Scientist: The target is a D-alanyl-D-alanine dipeptidase from Verrucomicrobiota, possibly just one domain of it.

Target sequence: MIPLRRILALGLLVLSSLHATEPMPHLLVNLATIDRPPLEEIRYATTNNFTGRQLYPFPGAYARHEVAAAIEKVQKELAAEGLGLKVYDAYRPLSVQQRMWDLIQDERYVSNPAKNKGRHTRGTAIDVTLVDKLGNELPMPTTFDDFTTRAHRDSKEWTPEQRKNSLLLEAVMKKHGFIPYPYEWWHFDFADWEKYPPLDISIKDLADGVKVATPVP

Starting minibinder sequence: MPEMSPEFRRRALEAVKRAYLRALEHGGNSIYLDEAVEEFGLTSDEFQELFREAVAEYIEARER

Predicted starting complex, target first:
Amino acid sequence: MIPLRRILALGLLVLSSLHATEPMPHLLVNLATIDRPPLEEIRYATTNNFTGRQLYPFPGAYARHEVAAAIEKVQKELAAEGLGLKVYDAYRPLSVQQRMWDLIQDERYVSNPAKNKGRHTRGTAIDVTLVDKLGNELPMPTTFDDFTTRAHRDSKEWTPEQRKNSLLLEAVMKKHGFIPYPYEWWHFDFADWEKYPPLDISIKDLADGVKVATPVP
Amino acid sequence: MPEMSPEFRRRALEAVKRAYLRALEHGGNSIYLDEAVEEFGLTSDEFQELFREAVAEYIEARER
């Protein structure tokens, strides 16, 4: 009686004989192209922002693929209630973050890229409000980029209506994988945002269909 | 939206400018901005108008 030994074959490695030349598809997704796209009011594409400077050449809201998919789910849920999102900002190129820092030089308002390359630069942060069926903003605790403590989620200064609307926004965003930022009722970070590196692909290059992310040191 | 009177606006702007400079000197502490908002009873829209002007003045001074 001869024992039969079974020889395990080593798995065949799939040989990649060529350097990958295919562009990195859809690293950042244009939020205008998703199902039920949010309204947009890209404040840094205008002078109507706290710096008084136009920082983007034209409007564009871009986000990581996973973030865009989560926003689709938020929009679907909000649409069932006759509501939607409006986006004030999303992906911000690291060079734009650097320019904002050079203008302001205050870590409470602008992350210093030498210490912290920021959340928006990763394509994982979004600044949003709620709109009704007509596209009108619901009452919120403050305007966008109000850096007073009235913007903080623990503020005691909110009216019942402002609190209701801000908590509704917070609840729907949390349900779909976003982390509310405590100091800005409009700001949300996608879960695991730390895993996404900062990027410096310009809004112009994104609009022109460039798909290759620029490495950030 | 109701407009601020010229005298009220002038005083409120000076308070916001001082608050911004104090915030910068003390690591961007938001409490100084809150003090200006409370003193003048500023809405968020009023504060943002004045704050943008305060920031613009700061930027221009540094660019000289």

Colleague: All structures and outcomes here are computed predictions, with no measured affinity behind them.

Scientist: How does putting glutamate in place of the binder's Asp45 and serine in place of Ala56, both in helix 3, change affinity?

Colleague: It probably raises it. Asp45 only grazes the target's Thr143, while the longer glutamate settles against it. Ser56 brushes the target's Thr51 and Gly52, where alanine makes no lasting contact. Either substitution could be responsible, and this mutant becomes the current lead.

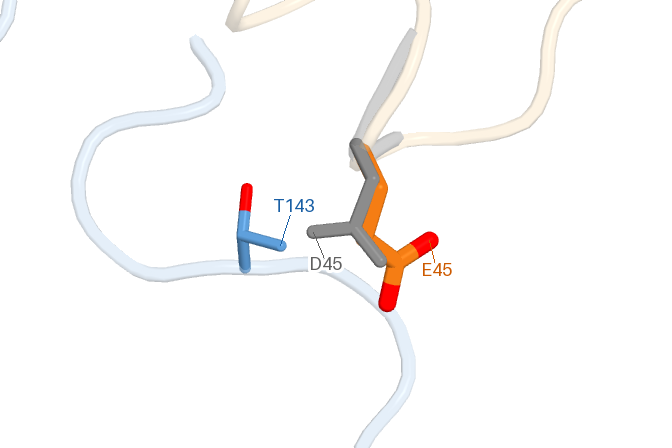
Glutamate in place of the binder's Asp45 beside the target's Thr143, with the old side chain gray, the new one orange and target residues blue. Dashes in these pictures mark polar contacts in a single prediction; the text follows the consensus of the predictions, so the two can differ.

Scientist: Is binding enhanced by glutamine in place of the binder's Glu38 and threonine in place of Leu42?

Colleague: No, it is predicted to fall sharply, with no dependable pose. Removing the charge of Glu38 near the target's Glu157 ought to ease repulsion. But the binder's loop residue Leu42 hydrogen-bonds through its backbone to the target's Arg150, and a beta-branched threonine may distort that loop.

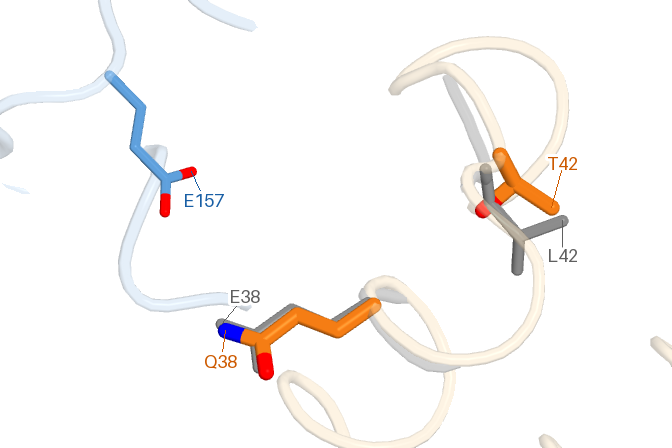
Threonine in place of the binder's Leu42 and glutamine in place of Glu38, with the target's Glu157.

Scientist: Would asparagine in place of the binder's Tyr20 and leucine in place of Phe51 help or hurt?

Colleague: Hurt, in the prediction. In helix 1, Asn20 trades a glancing contact with the target's Ile104 for hydrogen bonds to its Arg108 and Tyr109. In helix 3, Leu51 keeps the target's Phe147 but loses its Phe50. The new polar bonds may not repay the lost aromatic packing.

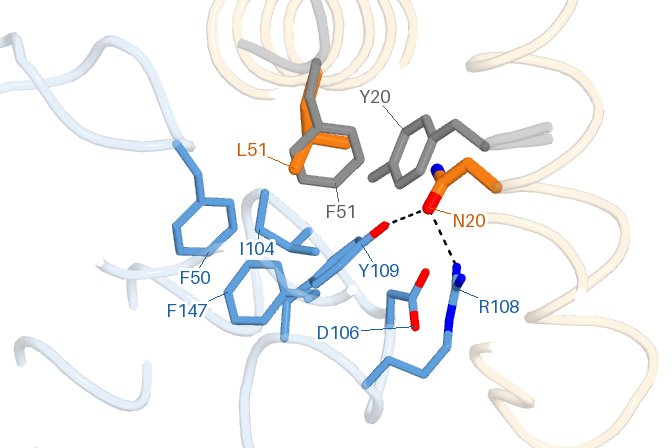
Asparagine in place of the binder's Tyr20 and leucine in place of Phe51, with the target's Phe50, Ile104, Arg108, Tyr109 and Phe147.

Scientist: What happens to affinity with valine in place of the binder's Asp34 and threonine in place of Glu45?

Colleague: It probably drops a long way, and the binder cannot be placed reliably. Asp34, in helix 2, hydrogen-bonds to the backbone and side chain of the target's Thr149, which valine's side chain cannot do. Threonine may also be too short for the target's Thr143.

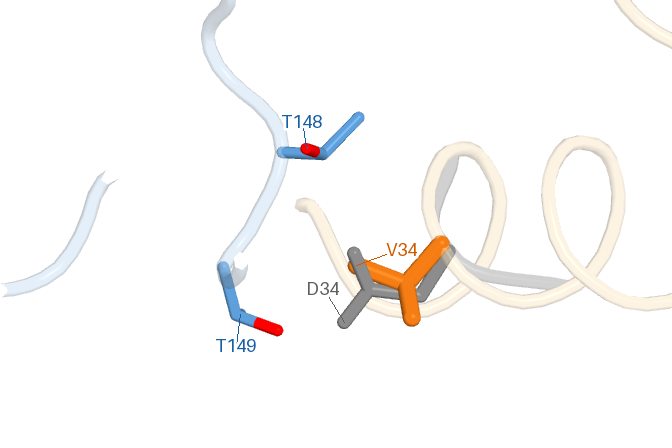
Valine in place of the binder's Asp34, laid onto the earlier pose, by the target's Thr148 and Thr149.

Scientist: Does methionine in place of the binder's Leu33, with arginine in place of Glu45, enhance binding?

Colleague: No, predicted binding is greatly diminished, and no convincing complex forms. Leu33 only skims the target's Phe147 and Thr148, so it may matter more for the binder's own fold. Arginine reverses the charge beside the target's Thr143. The contacts don't settle which does the damage.

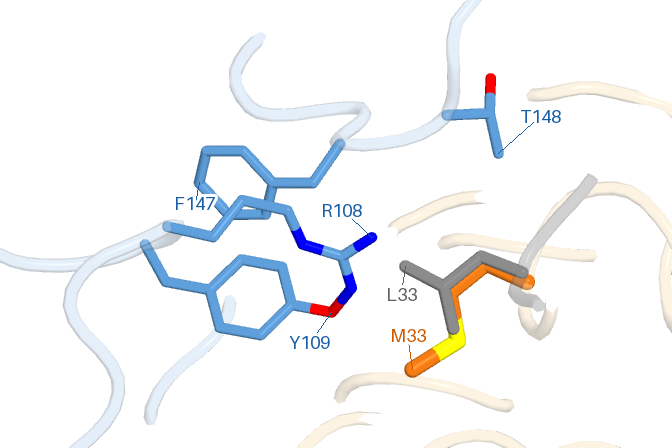
Methionine in place of the binder's Leu33, near the target's Arg108, Tyr109, Phe147 and Thr148.

Scientist: Would phenylalanine in place of the binder's Leu42 and leucine in place of Phe51 help or hurt?

Colleague: They are expected to hurt badly, leaving no trustworthy pose. Leu51 again removes the ring that lies against the target's Phe50 and Phe147. It allows a pose when paired with Asn20, so the bulky Phe42 may add trouble at the loop that holds the target's Arg150.

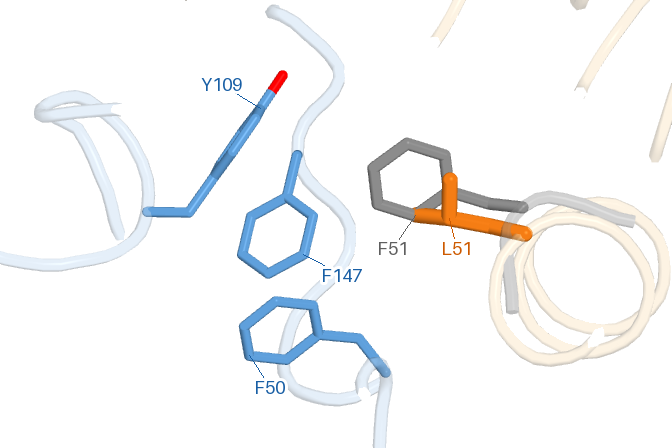
Leucine in place of the binder's Phe51, with the target's Phe50, Tyr109 and Phe147.

Scientist: How does glutamine in place of the binder's Arg52, with aspartate in place of Glu60, change affinity?

Colleague: It probably raises it greatly. Gln52 gives up arginine's hydrogen bond to the target's Asn48, but keeps the target's Asn49 backbone and Gly52 while adding its Thr47 backbone and Phe50. Asp60 forms a salt bridge with the target's Arg53, which Glu60 hardly reaches, taking over from the binder's Glu63. The binder's Ser56 now bonds to that arginine too, and its Ile59 meets the target's Thr51. The shorter side chains may let helix 3 sit more snugly. Both carry forward into the current lead.

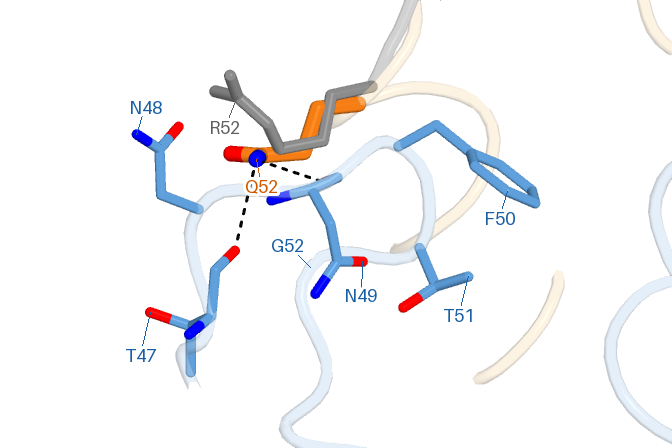
Glutamine in place of the binder's Arg52, along the target's Thr47 to Gly52.

Scientist: Is binding enhanced by glutamate in place of the binder's Ser44 and tyrosine in place of Gln48?

Colleague: No, the prediction is much weaker binding. Ser44 hydrogen-bonds to the target's Thr143 and Asp146, and Gln48 to the backbone of its Phe144 and Asp145. Glu44 instead pairs with the target's Arg150, and Tyr48 turns to its Asn48 and Asn49. The binder's Leu42 also lets go of that arginine. The new contacts seem a poor trade for a close grip on the loop.

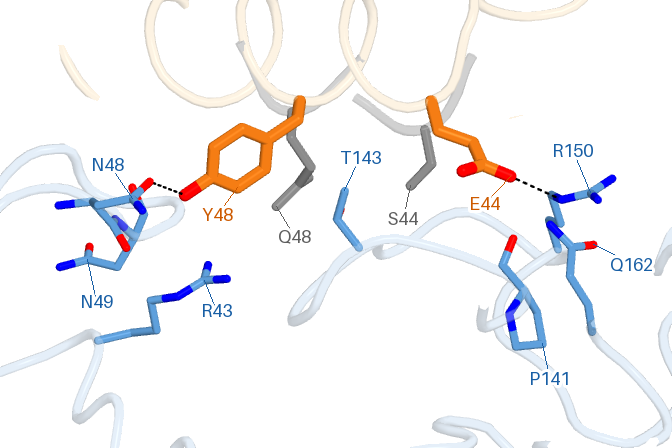
Tyrosine in place of the binder's Gln48 and glutamate in place of Ser44, with the target's Asn48, Asn49, Thr143 and Arg150.

Scientist: Would methionine in place of the binder's Phe47 and valine in place of Ile59 help or hurt?

Colleague: Hurt considerably, as modelled, with no reliable docking. Phe47 rests on the target's Asp146 and Thr148, and Ile59 on its Thr51, Arg53 and Leu103. Both replacements are greasy but smaller, and may leave gaps at opposite ends of helix 3.

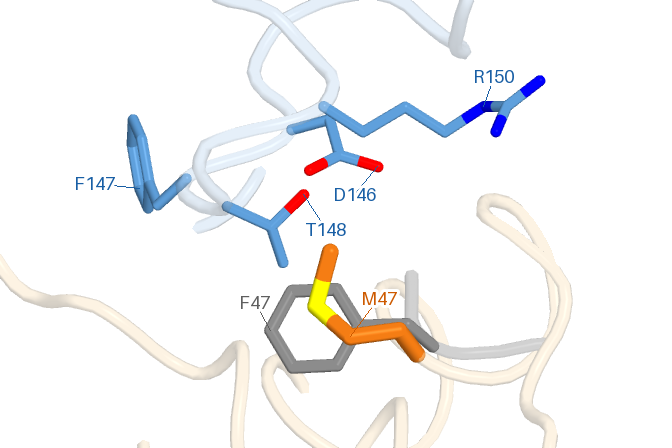
Methionine in place of the binder's Phe47, with the target's Asp146, Phe147, Thr148 and Arg150.

Scientist: How does alanine in place of the binder's Ser30, with proline in place of Asp34, change affinity?

Colleague: It probably lowers it steeply, and the pose becomes uncertain. Alanine lacks the hydroxyl that Ser30 offers the target's Asp106 and Arg108. Proline cannot reproduce aspartate's bonds to the target's Thr149, and may kink helix 2.

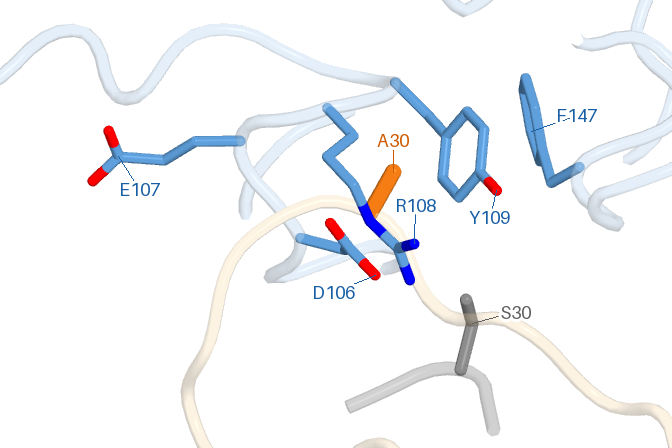
Alanine in place of the binder's Ser30, laid onto the earlier pose, near the target's Asp106, Arg108 and Tyr109.

Scientist: Is binding enhanced by alanine in place of the binder's Glu14 and glutamine in place of Arg62?

Colleague: Yes, it is predicted to improve, and this becomes the current lead. Neither position holds a steady target contact before or after. Elsewhere, the binder's Tyr20, Leu24 and Ser30 settle against the target's Leu103, Gln105 and Tyr109, respectively, while its Gly28, Ser30 and Phe51 lose contacts with the target's Gln105, Arg108 and Phe147. The effect looks indirect, and the contacts don't explain it.

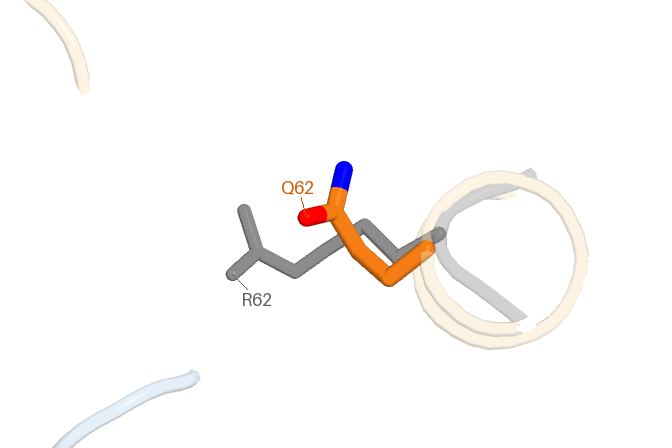
Glutamine in place of the binder's Arg62, with no target residue close enough to draw.

Scientist: Would lysine in place of the binder's Gly28 and leucine in place of Asp60 help or hurt?

Colleague: They are predicted to hurt severely, and no credible pose emerges. Leucine cannot keep the salt bridge to the target's Arg53. Gly28 sits in a loop skirting the target's Ile104, Gln105 and Asp106, where a long side chain may crowd the interface or strain the turn.

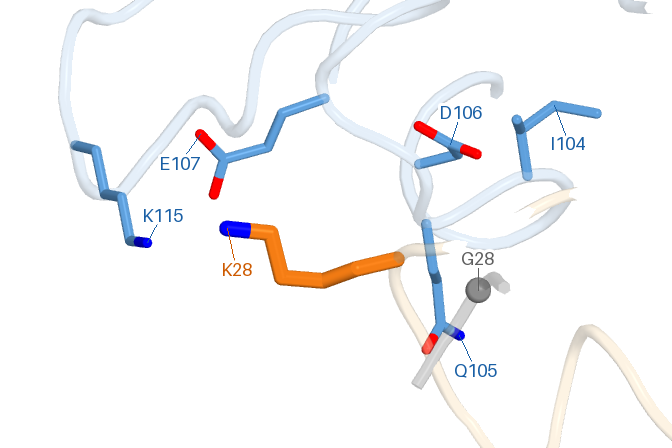
Lysine in place of the binder's Gly28, laid onto the earlier pose, by the target's Ile104, Gln105 and Asp106.

Scientist: What do asparagine in place of the binder's Asp34 and serine in place of Asp60 do to affinity?

Colleague: They probably lower it a lot. Asn34 still bonds to the backbone of the target's Thr149, but loses that residue's hydroxyl and the packing on its Thr148. Ser60 reduces the salt bridge with the target's Arg53 to a hydrogen bond. The binder's Ser30 also releases the target's Asp106. Polarity alone seems insufficient, though the two lost charges can't be judged separately.

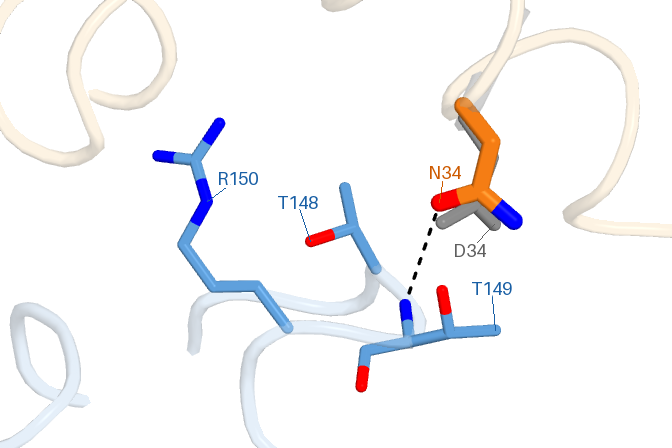
Asparagine in place of the binder's Asp34, with the target's Thr148, Thr149 and Arg150.

Scientist: Is binding enhanced by serine in place of the binder's Asp34 and aspartate in place of Ile59?

Colleague: No, computed binding is far weaker, without a dependable pose. Serine is uncharged and may fall short of the target's Thr149. Asp59 could in principle pair with the target's Arg53, but it puts a charge where isoleucine covers the target's Thr51 and Leu103.

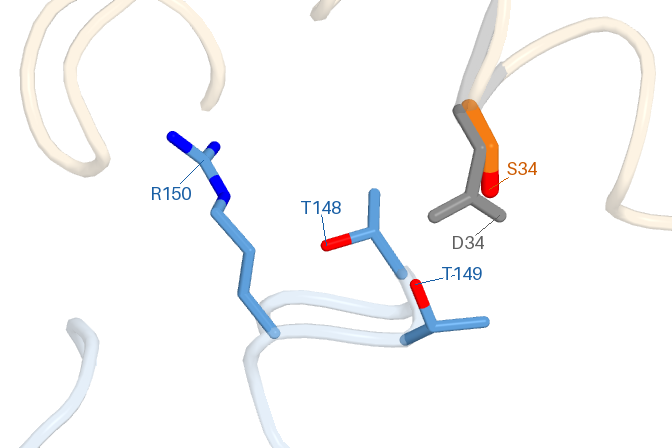
Serine in place of the binder's Asp34, laid onto the earlier pose, with the target's Thr148, Thr149 and Arg150.

Scientist: Would isoleucine in place of both Leu24 and Leu42 on the binder help or hurt?

Colleague: Hurt a great deal, by prediction. Ile24 only brushes the target's Gln105, which leucine lies firmly against, and Ile42 loses the backbone bond to the target's Arg150. The binder's Gln48 also slips from the target's Thr143 and Phe144. These side chains are isomers, so shape is the likely cause.

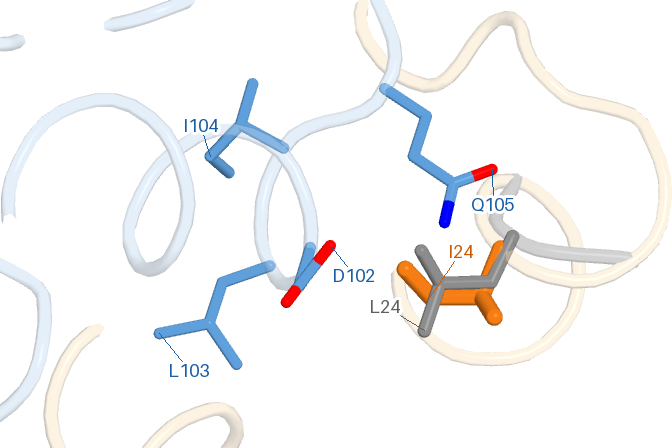
Isoleucine in place of the binder's Leu24, beside the target's Asp102 to Gln105.

Scientist: How does methionine in place of the binder's Glu45, with lysine in place of Gln48, change affinity?

Colleague: It probably leaves it about unchanged, so the current lead stays. Met45 still leans on the target's Thr143, suggesting that a negative charge is dispensable there. Lys48 also keeps that contact, but swaps the backbone bonds to the target's Phe144 and Asp145 for a bond to its Asn48, and approaches its like-charged Arg43. Gains and losses may cancel.

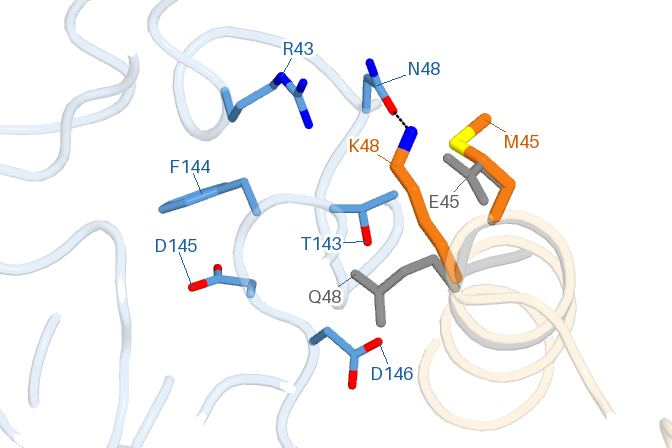
Lysine in place of the binder's Gln48 and methionine in place of Glu45, with the target's Arg43, Asn48 and Thr143 to Asp146.

Scientist: Is binding enhanced by arginine in place of the binder's Gly28 and leucine in place of Ser44?

Colleague: No, it is expected to be much diminished, with no convincing placement. Leucine adds bulk and removes the hydroxyl that bonds to the target's Thr143 and Asp146. Arginine, like lysine, may be too much for the binder's glycine loop.

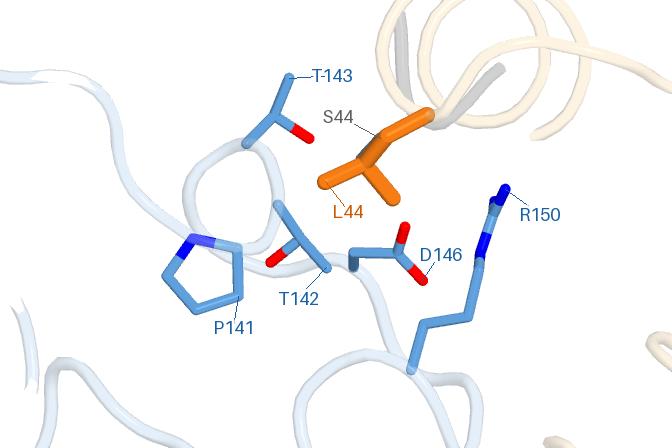
Leucine in place of the binder's Ser44, laid onto the earlier pose, near the target's Thr142, Thr143, Asp146 and Arg150.

Scientist: Would tyrosine in place of the binder's Leu24 and arginine in place of Asn29 help or hurt?

Colleague: Hurt, according to the prediction. Tyr24 retains the contact with the target's Gln105, while Arg29, in the loop, only skims its Asp106 and Arg108. The binder's Ser30 shifts its side-chain bond from that aspartate to that arginine and Phe51 regains the target's Phe147, but the contacts give no clear cause.

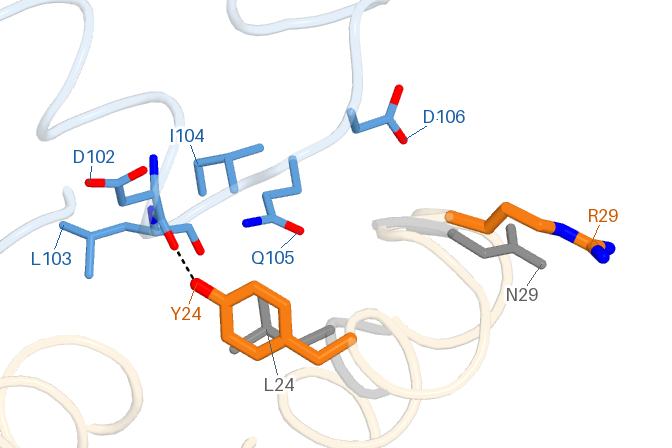
Tyrosine in place of the binder's Leu24 and arginine in place of Asn29, beside the target's Asp102 to Asp106.

Scientist: Which design comes out best overall?

Colleague: The one carrying Ala14, Glu45, Gln52, Ser56, Asp60 and Gln62. Its interface is confidently modelled, and its predicted binding is far better than the starting design's.

Final sequence: MPEMSPEFRRRALAAVKRAYLRALEHGGNSIYLDEAVEEFGLTSEEFQELFQEAVSEYIDAQER

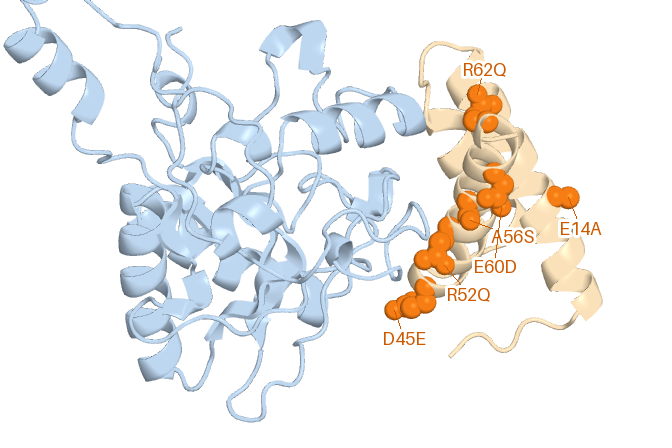
The whole final complex, with the target pale blue, the binder pale orange and side chains that differ from the start as orange spheres.

Scientist: What does this target want from a binder?

Colleague: The predictions favor a binder whose helix 3 combines close hydrogen bonding with hydrophobic packing. At one end, a small Ser44 bonds to the target's Thr143 and Asp146, with long side chains at binder positions 45 and 48 against that threonine. The binder's aromatic Phe47 covers the target's Asp146 and Thr148, and its Phe51 meets the target's Phe50 and Ile104. Further along, the binder's Gln52 bonds to the target's loop backbone, its Val55, Tyr58 and Ile59 gather around the target's Leu103, and its Ser56 and Asp60 hold the target's Arg53.

Outside that helix, they favor the binder's Asp34 at the target's Thr149, Leu42 by the target's Arg150, Ser30 at the target's Asp106, and Tyr20 and Leu24 against the target's Leu103 and Gln105.

They disfavor bulk at binder positions 28 and 44, smaller side chains at 47, 51 and 59, replacing Leu42, and losing the negative charge at 34 or 60. Every substitution comes paired with another, so each of these preferences remains an inference.